Substitutions in a nanobody against a Eubacteriales antitoxin

The target is an antitoxin from Eubacteriales, and the sequence used here may be just one domain of the protein.

Target sequence: MGYFDEKFHKREKKYRRNYEIDDSLYVRLEQLSTVYDATITDLVNASLEHLIESEKISLYKKADNDFSVTHTLLIRESNLAGLEELKAKYGVSIYKLVNIAIRNALDES

The binder is a nanobody (VHH) of 125 residues, numbered sequentially along the chain and not by an antibody scheme.

Starting nanobody: QVQLVESGGGSVQAGGSLRLSCAASGRTFSIAQMAWFRQAPGKERENVAVINWRDGDTYYAESVKGRFTISRDNAKNTVYLQMNSLKPEDTAVYYCAAAGEDYFIQLYPGGYPYWGQGTQVTVSS

Computed backbone of the complex, before any changes:
Amino acid sequence: MGYFDEKFHKREKKYRRNYEIDDSLYVRLEQLSTVYDATITDLVNASLEHLIESEKISLYKKADNDFSVTHTLLIRESNLAGLEELKAKYGVSIYKLVNIAIRNALDES
Amino acid sequence: QVQLVESGGGSVQAGGSLRLSCAASGRTFSIAQMAWFRQAPGKERENVAVINWRDGDTYYAESVKGRFTISRDNAKNTVYLQMNSLKPEDTAVYYCAAAGEDYFIQLYPGGYPYWGQGTQVTVSS
Repeated sequence: MGYFDEKFHKREKKYRRNYEIDDSLYVRLEQLSTVYDATITDLVNASLEHLIESEKISLYKKADNDFSVTHTLLIRESNLAGLEELKAKYGVSIYKLVNIAIRNALDES
Repeated sequence: QVQLVESGGGSVQAGGSLRLSCAASGRTFSIAQMAWFRQAPGKERENVAVINWRDGDTYYAESVKGRFTISRDNAKNTVYLQMNSLKPEDTAVYYCAAAGEDYFIQLYPGGYPYWGQGTQVTVSS
């Protein structure tokens, strides 16, 4: 363990991911980004962490007039691992898990 | 208040079939979805299949897709699980569950306030 390891905590690694997010949810995230002074990336990482901890996999149907747009986000390594575990456990795609996580967090706030 | 009673469990050889039934009684008008879960000894209770009570939409765990079919009979307030091509790893207590939320399909046990007492399914190799 090096000198700096004893003095400081290393930042968790983050990786670029391109996630499709339902636009109706993304608009709500943008509104909260100004309320909490938090980036979209921060809100998504918090949402993913919450889903991974709770495992509240609540499938919903997207509204007929909704659409998904791809967004590039920096995702914490622990959240990437947790998403893969949920996908394996529940058989739910990463796309659905990301959007479920966002919706759960928005409905609970 | 909703009461759920499972039936149809039993023992079968691998490759065989069973049909589980779950009869709902009480305030059944409040039911929006019904599900089957299962629990093997020493394992967590896991979702098997879900059916939306209103439109009949379904969801299946990957481990049972193509082998199990969930269906309903609204006149009898009854849900069925047809289990074909059974494997020893399907051995578990099978539970029926019901919830009032109609726009979310719940895959986790905590999403269901009403549960049956369970029925044992044993699949011999």

The site of interest combines a target loop, Glu55 to Lys61, with the end of a helix, Ala88 to Tyr90, and the adjoining Gly91 and Val92. All structures and binding effects described here are predicted by computation, not measured.

Each mutant is made from the best design so far, called the parent, and compared with it. Substitutions are always in the nanobody. The first parent is the starting design, which has no reliably modelled position on the target.

Mutant 1. Changing phenylalanine 104 to leucine and tyrosine 108 to arginine gives a poorer predicted binder. Both substitutions remove aromatic rings from CDR3, the third binding loop. Neither parent nor mutant docks convincingly, so contacts cannot explain the difference. The parent stays.

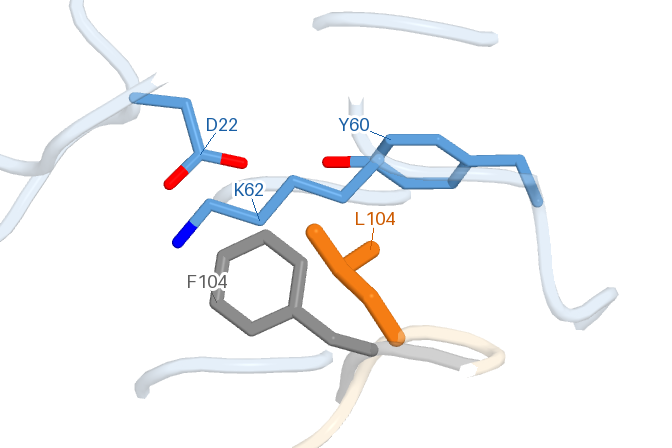
Phenylalanine 104 to leucine near target Asp22, Tyr60 and Lys62, with the parent laid onto the mutant's pose (old side chain gray, new one orange, target residues blue). The close-ups each come from a single predicted structure, whose polar contacts are dashed; the text goes by what most predictions agree on, which may be fewer bonds.

Mutant 2. Glutamine 106 to threonine, with tyrosine 108 to glutamine, is predicted to impair binding. CDR3 gets a shorter polar side chain at one position and loses a ring at the other. The placement remains too uncertain to interpret, and both are dropped.

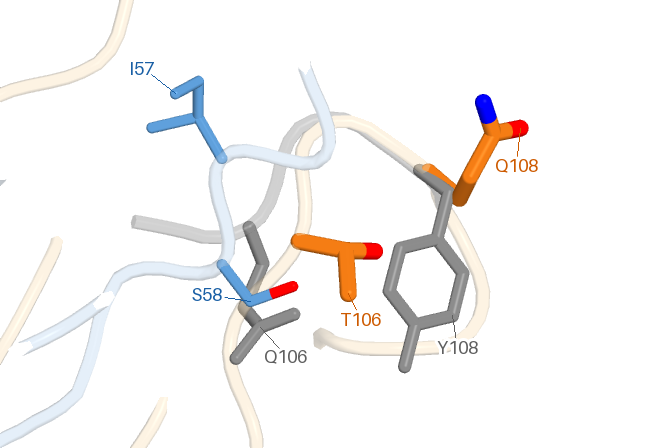
Glutamine 106 to threonine and tyrosine 108 to glutamine near target Ile57 and Ser58, with the parent laid onto the mutant's pose.

Mutant 3. Aspartate 57 to leucine, in CDR2, is predicted to improve binding. The nanobody now takes up a definite position, with CDR3 along the target loop. Its Leu57 makes no consistent contact with the target, so the benefit of replacing a charge with a hydrophobic group may be indirect. This mutant becomes the parent.

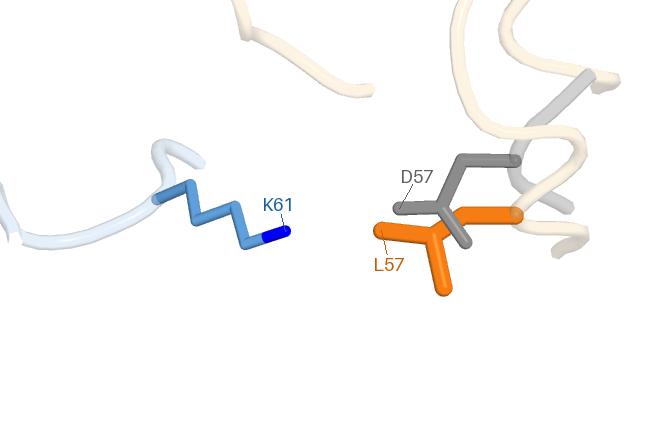
Aspartate 57 to leucine, shown with target Lys61.

Mutant 4. With tyrosine 103 to arginine and isoleucine 105 to methionine, predicted binding is essentially unchanged. The nanobody's Tyr103 only grazes target Leu59 and Tyr60, and the arginine replacing it lies near the target's own Arg103, a like charge. Met105 keeps the isoleucine's backbone hydrogen bond to target Leu59 but not its packing there, while the nanobody's Tyr108 gains contact with target Ile57. These effects may cancel, and the parent is retained.

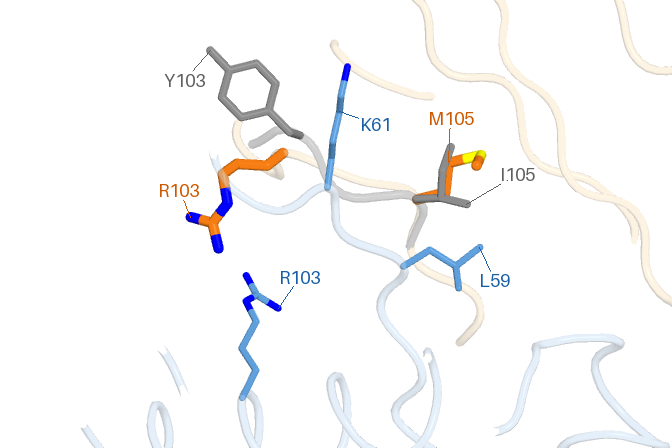
Tyrosine 103 to arginine and isoleucine 105 to methionine, with target Leu59, Lys61 and Arg103.

Mutant 5. Glutamine 33 to alanine, in CDR1, makes a poorer predicted binder. Gln33 has no lasting target contact, yet trimming it to a methyl group leaves the docking uncertain. It may support the nanobody's own loops, although the interface offers no evidence for this. Gln33 is kept.

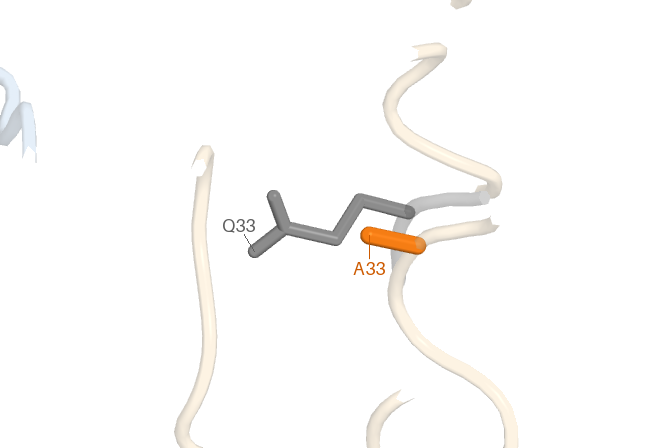
Glutamine 33 to alanine, with no target residue close enough to draw.

Mutant 6. Leucine 107 to methionine plus tyrosine 108 to glutamate is predicted to impair binding severely. In the parent, Leu107 rests against target Ile57 and shares a backbone hydrogen bond with it, while Tyr108 lies against target Lys56. The mutant has no dependable pose. Glutamate might seem a good partner for lysine, but it lacks a ring to cover the lysine's hydrocarbon stem. Either substitution could be responsible, and neither is kept.

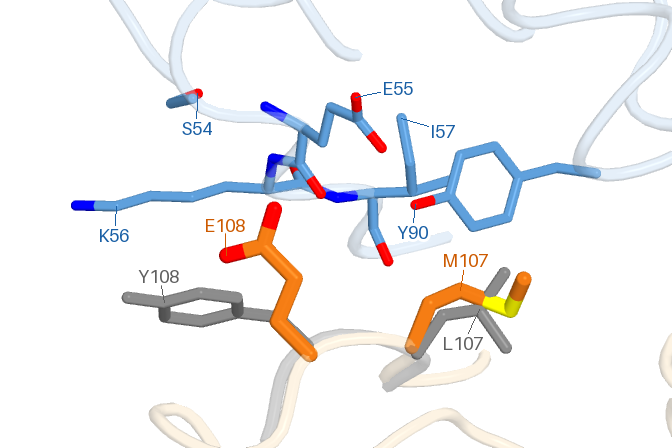
Leucine 107 to methionine and tyrosine 108 to glutamate, laid onto the parent's pose beside target Ser54 to Ile57 and Tyr90.

Mutant 7. Combining tyrosine 59 to leucine with tyrosine 108 to asparagine yields a much poorer predicted binder. The nanobody's Tyr59, in CDR2, hydrogen-bonds to the backbone of target Tyr90, which a leucine side chain cannot do. Asparagine offers target Lys56 far less surface than Tyr108 does. With both parts of the site affected, no clear docking survives, and the parent stands.

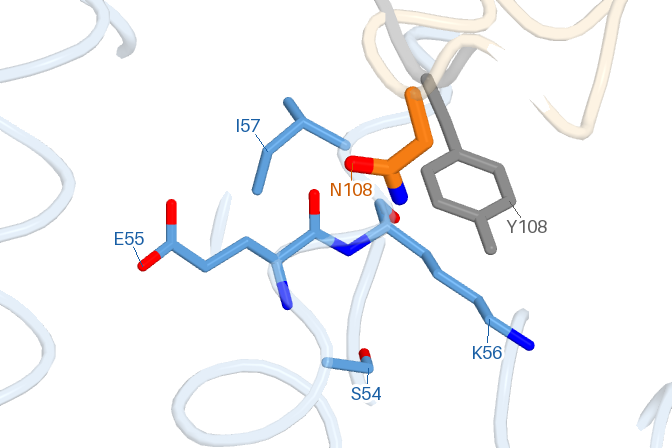
Tyrosine 108 to asparagine, laid onto the parent's pose beside target Ser54 to Ile57.

Mutant 8. Leucine 57 to aspartate, together with phenylalanine 104 to tyrosine, gives a better predicted binder. Phe104 nestles against target Leu59, Tyr60 and Arg103. Tyr104 instead lies against Tyr60 and Lys61 and forms a backbone hydrogen bond with Leu59, while the nanobody's Tyr103 gains contact with target Ser58. The restored Asp57 has no steady partner. This mutant differs from the starting design only by Tyr104, so that substitution accounts for the predicted gain over the start. It becomes the parent.

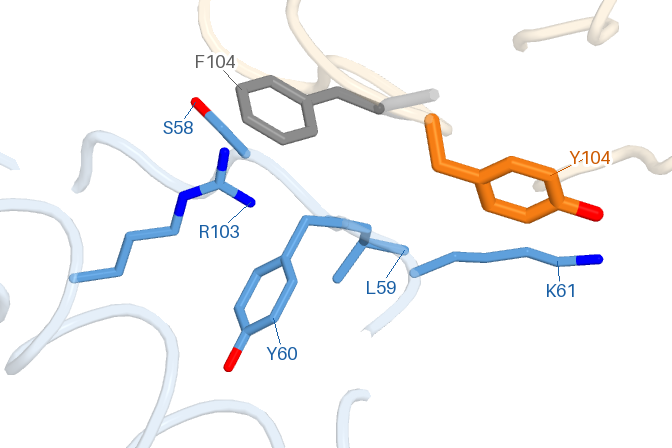
Phenylalanine 104 to tyrosine, with target Ser58 to Lys61 and Arg103.

Mutant 9. Predicted binding is greatly impaired by tyrosine 59 to glycine and tyrosine 104 to aspartate. Glycine has no side chain to reach the backbone of target Tyr90, and aspartate cannot supply a ring's broad contact with target Tyr60 and Lys61. The pose becomes unreliable, plausibly through both losses, and the tyrosines stay.

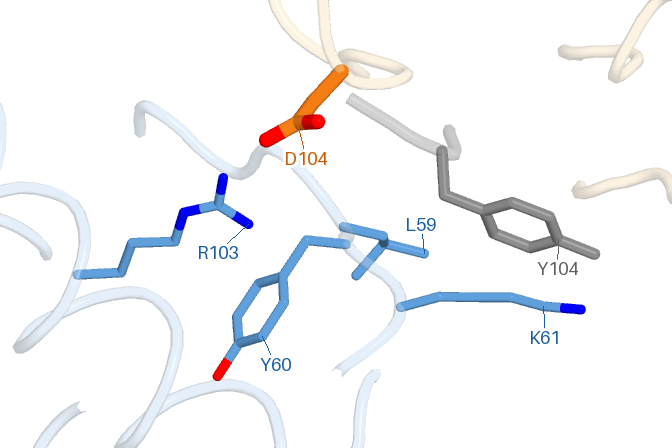
Tyrosine 104 to aspartate, laid onto the parent's pose beside target Leu59, Tyr60, Lys61 and Arg103.

Mutant 10. Asparagine 52 to arginine with isoleucine 105 to methionine is a far poorer predicted binder. Asn52, in CDR2, makes no regular contact, whereas Arg52 brings positive charge close to target Lys61. Met105 preserves both the backbone bond and the packing with target Leu59. The nanobody's Tyr104 shifts from target Lys61 toward Leu59 and Arg103 and loses its backbone bond. Its Tyr103 leaves target Ser58, and Tyr108 reaches target Ile57. Charge repulsion is a plausible cause, though Arg52 is not tested alone. The parent is unchanged.

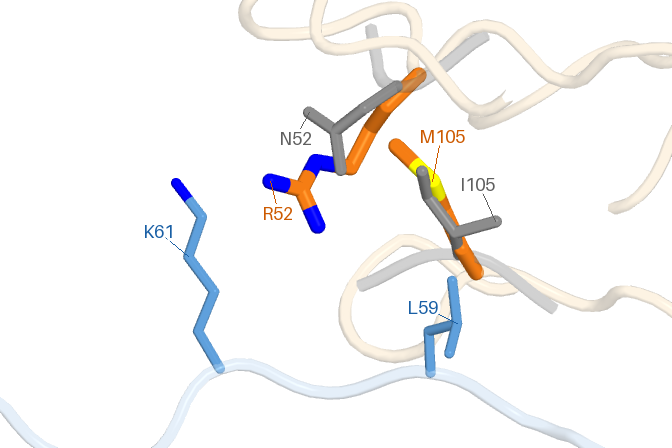
Asparagine 52 to arginine and isoleucine 105 to methionine, with target Leu59 and Lys61.

Mutant 11. Glutamate 101 to aspartate and tyrosine 104 to phenylalanine are together predicted to impair binding sharply. Both are conservative: one shortens a CDR3 acid with no steady target contact, and the other removes a hydroxyl from the ring beside target Tyr60 and Lys61. Even so, the nanobody no longer settles into a clear position, and the pair is discarded.

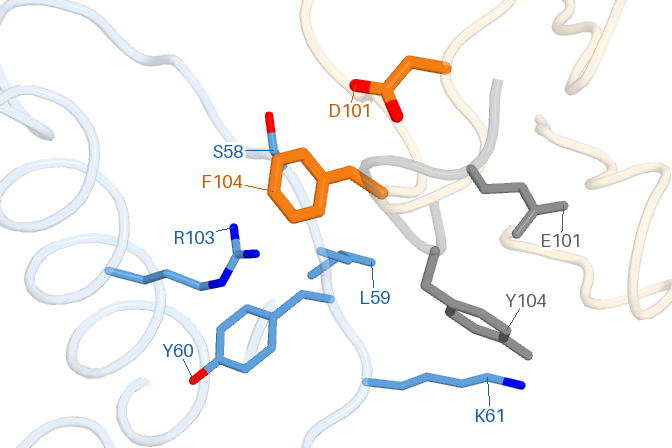
Glutamate 101 to aspartate and tyrosine 104 to phenylalanine, with target Ser58 to Lys61 and Arg103.

Mutant 12. A much poorer predicted binder results from aspartate 55 to phenylalanine and tyrosine 104 to phenylalanine. The nanobody's Asp55, in CDR2, forms a salt bridge with target Lys61, which an uncharged ring cannot replace. Tyr104 touches the same lysine, so both of these partners change at once. The docking is again uncertain, and the parent remains.

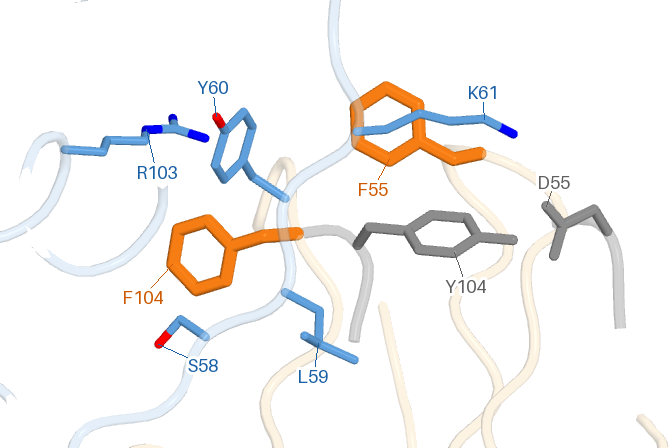
Aspartate 55 to phenylalanine and tyrosine 104 to phenylalanine, with target Ser58 to Lys61 and Arg103.

Mutant 13. Isoleucine 105 to leucine, paired with tyrosine 108 to glutamate, is predicted to impair binding greatly. Leucine keeps the hydrophobic character of the residue facing target Leu59 but changes its branching, while glutamate removes the ring from target Lys56. No trustworthy pose remains. Every mutant lacking Tyr108 has fared worse, which points toward that ring, though always with a second substitution present. Neither change is carried forward.

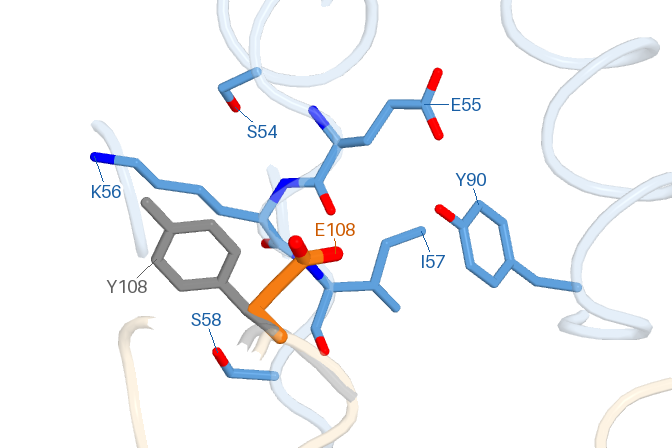
Tyrosine 108 to glutamate, laid onto the parent's pose beside target Ser54 to Ser58 and Tyr90.

Mutant 14. Tyrosine 59 to tryptophan and isoleucine 105 to glutamate produce a far poorer predicted binder. Tryptophan is aromatic, but it is bulkier and lacks the hydroxyl that presumably bonds to the backbone of target Tyr90. Glutamate would put a charge against hydrophobic target Leu59. Either could explain the loss of a defined pose, and the parent is kept.

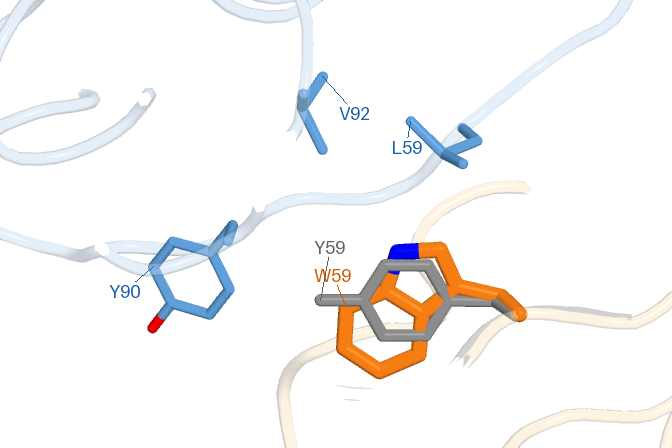
Tyrosine 59 to tryptophan, laid onto the parent's pose beside target Leu59, Tyr90 and Val92.

Mutant 15. Aspartate 102 to proline with isoleucine 105 to methionine is predicted to improve binding. Asp102 only brushes target Arg103, and Pro102 makes no steady contact, though it may stiffen CDR3. Met105 retains the backbone bond and packing with target Leu59. The nanobody's Tyr104 trades its backbone bond with Leu59 for packing against it, and Tyr108 gains target Ile57. Its Tyr103 loses packing against target Ser58, and Gln106 loses a hydrogen bond to that serine. This mixed exchange does not clearly explain the gain. Both substitutions pass into the new parent.

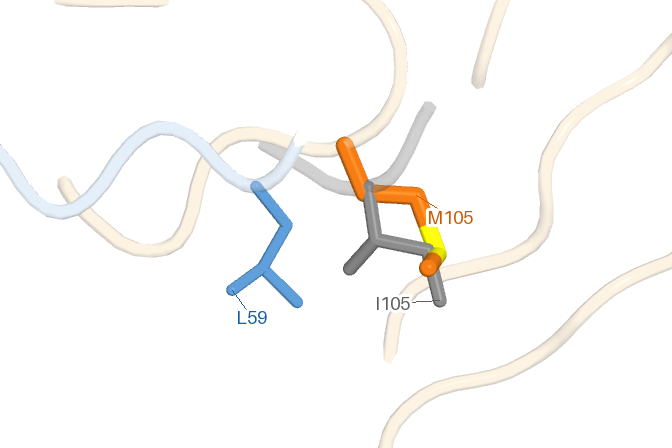
Isoleucine 105 to methionine, with target Leu59.

Mutant 16. Tyrosine 103 to arginine and glutamine 106 to aspartate make a better predicted binder. At nanobody position 103, old and new side chains alike only skim target Ser58. Gln106 has little contact with target Ile57 and Ser58, whereas Asp106 hydrogen-bonds to Ser58. A short carboxylate is a good acceptor for a serine, so this bond may contribute, although the two substitutions are not separated. The mutant becomes the parent.

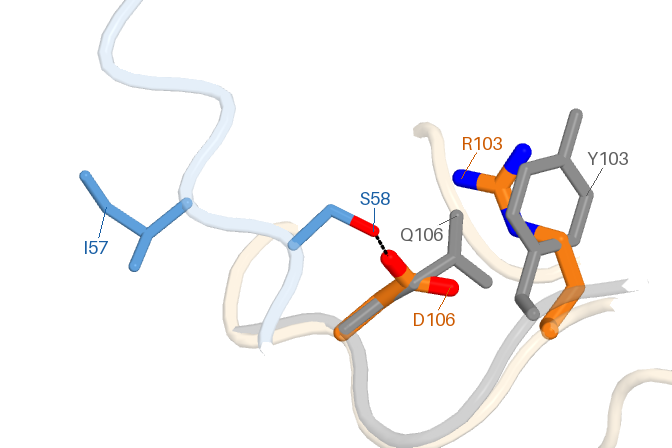
Tyrosine 103 to arginine and glutamine 106 to aspartate, with target Ile57 and Ser58.

Mutant 17. Asparagine 52 to arginine, combined with tyrosine 104 to phenylalanine, is predicted to impair binding heavily. The parent's Asn52 has no steady partner, while Tyr104 lies across target Leu59, Tyr60 and Lys61. The mutant cannot be placed reliably. Arg52 may again clash in charge with target Lys61, and the altered ring may add to the harm. Both are dropped.

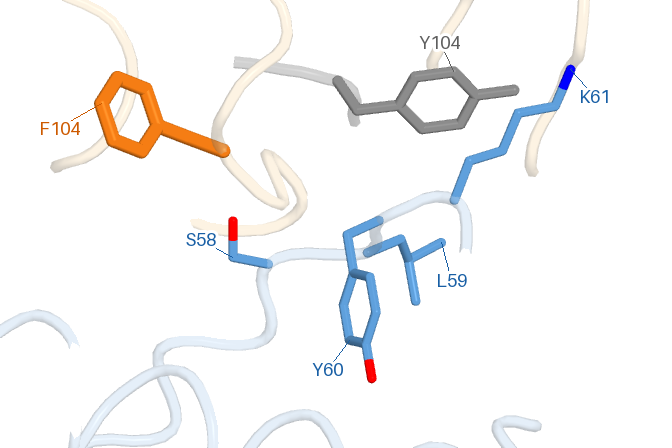
Tyrosine 104 to phenylalanine, laid onto the parent's pose beside target Ser58 to Lys61.

Mutant 18. With phenylalanine 29 to serine and tyrosine 104 to phenylalanine, the nanobody is a much poorer predicted binder. Position 29, in CDR1, has no consistent target contact before or after. Phe104 keeps target Tyr60 but exchanges Leu59 and Lys61 for Ser58 and Arg103. The nanobody's Tyr108 loses target Ser58, and a new salt bridge from framework Glu44 to target Lys89 evidently does not compensate. The hydroxyl may help seat the ring at 104, although losing Phe29 could also disturb the nanobody. The parent is retained.

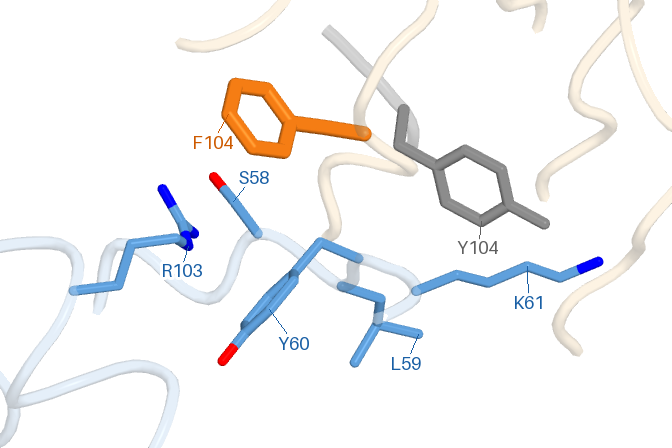
Tyrosine 104 to phenylalanine, with target Ser58 to Lys61 and Arg103.

The best design overall is mutant 16, a far better predicted binder than the start, with a confidently modelled interface. Its differences from the start all lie in CDR3: Pro102, Arg103, Tyr104, Met105 and Asp106.

Final nanobody: QVQLVESGGGSVQAGGSLRLSCAASGRTFSIAQMAWFRQAPGKERENVAVINWRDGDTYYAESVKGRFTISRDNAKNTVYLQMNSLKPEDTAVYYCAAAGEPRYMDLYPGGYPYWGQGTQVTVSS

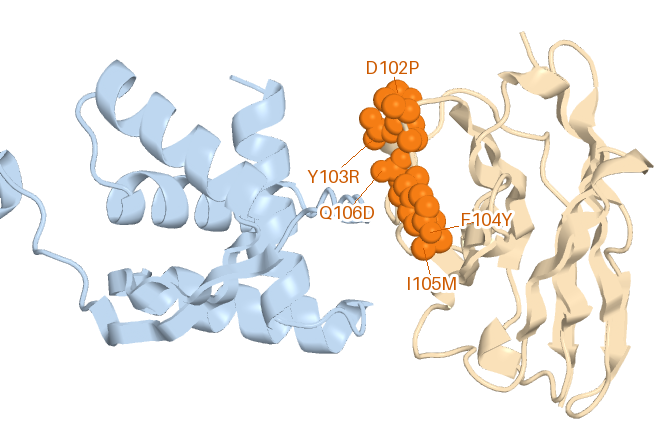
The whole final complex, with the target pale blue, the nanobody pale orange and the side chains that differ from the start as orange spheres.

The predictions favor a binder that lays CDR3 along the target loop from Lys56 to Lys61, with backbone hydrogen bonds from nanobody Met105 to target Leu59 and from Leu107 to target Ile57. Hydrophobic side chains suit those two positions, with isoleucine or methionine workable at 105. Between them, a hydrogen-bond acceptor such as Asp106 suits target Ser58. Tyrosines flank this stretch: Tyr104 covers target Leu59, Tyr60 and Lys61, and Tyr108 covers target Lys56, Ile57 and Ser58. Outside CDR3, the favored arrangement has an acid at nanobody position 55 for target Lys61, a tyrosine at 59 for the backbone of target Tyr90, and framework Glu62 against target Gly91.

The predictions disfavor replacing nanobody Tyr59, Tyr104 or Tyr108, even with phenylalanine in the case of 104. They also argue against removing the Asp55 charge, placing arginine at 52 near target Lys61, putting an acid at 105, or trimming Gln33. Apart from Gln33 and the preference for tyrosine over phenylalanine at 104, these cautions rest on paired substitutions, so each position's share remains an inference.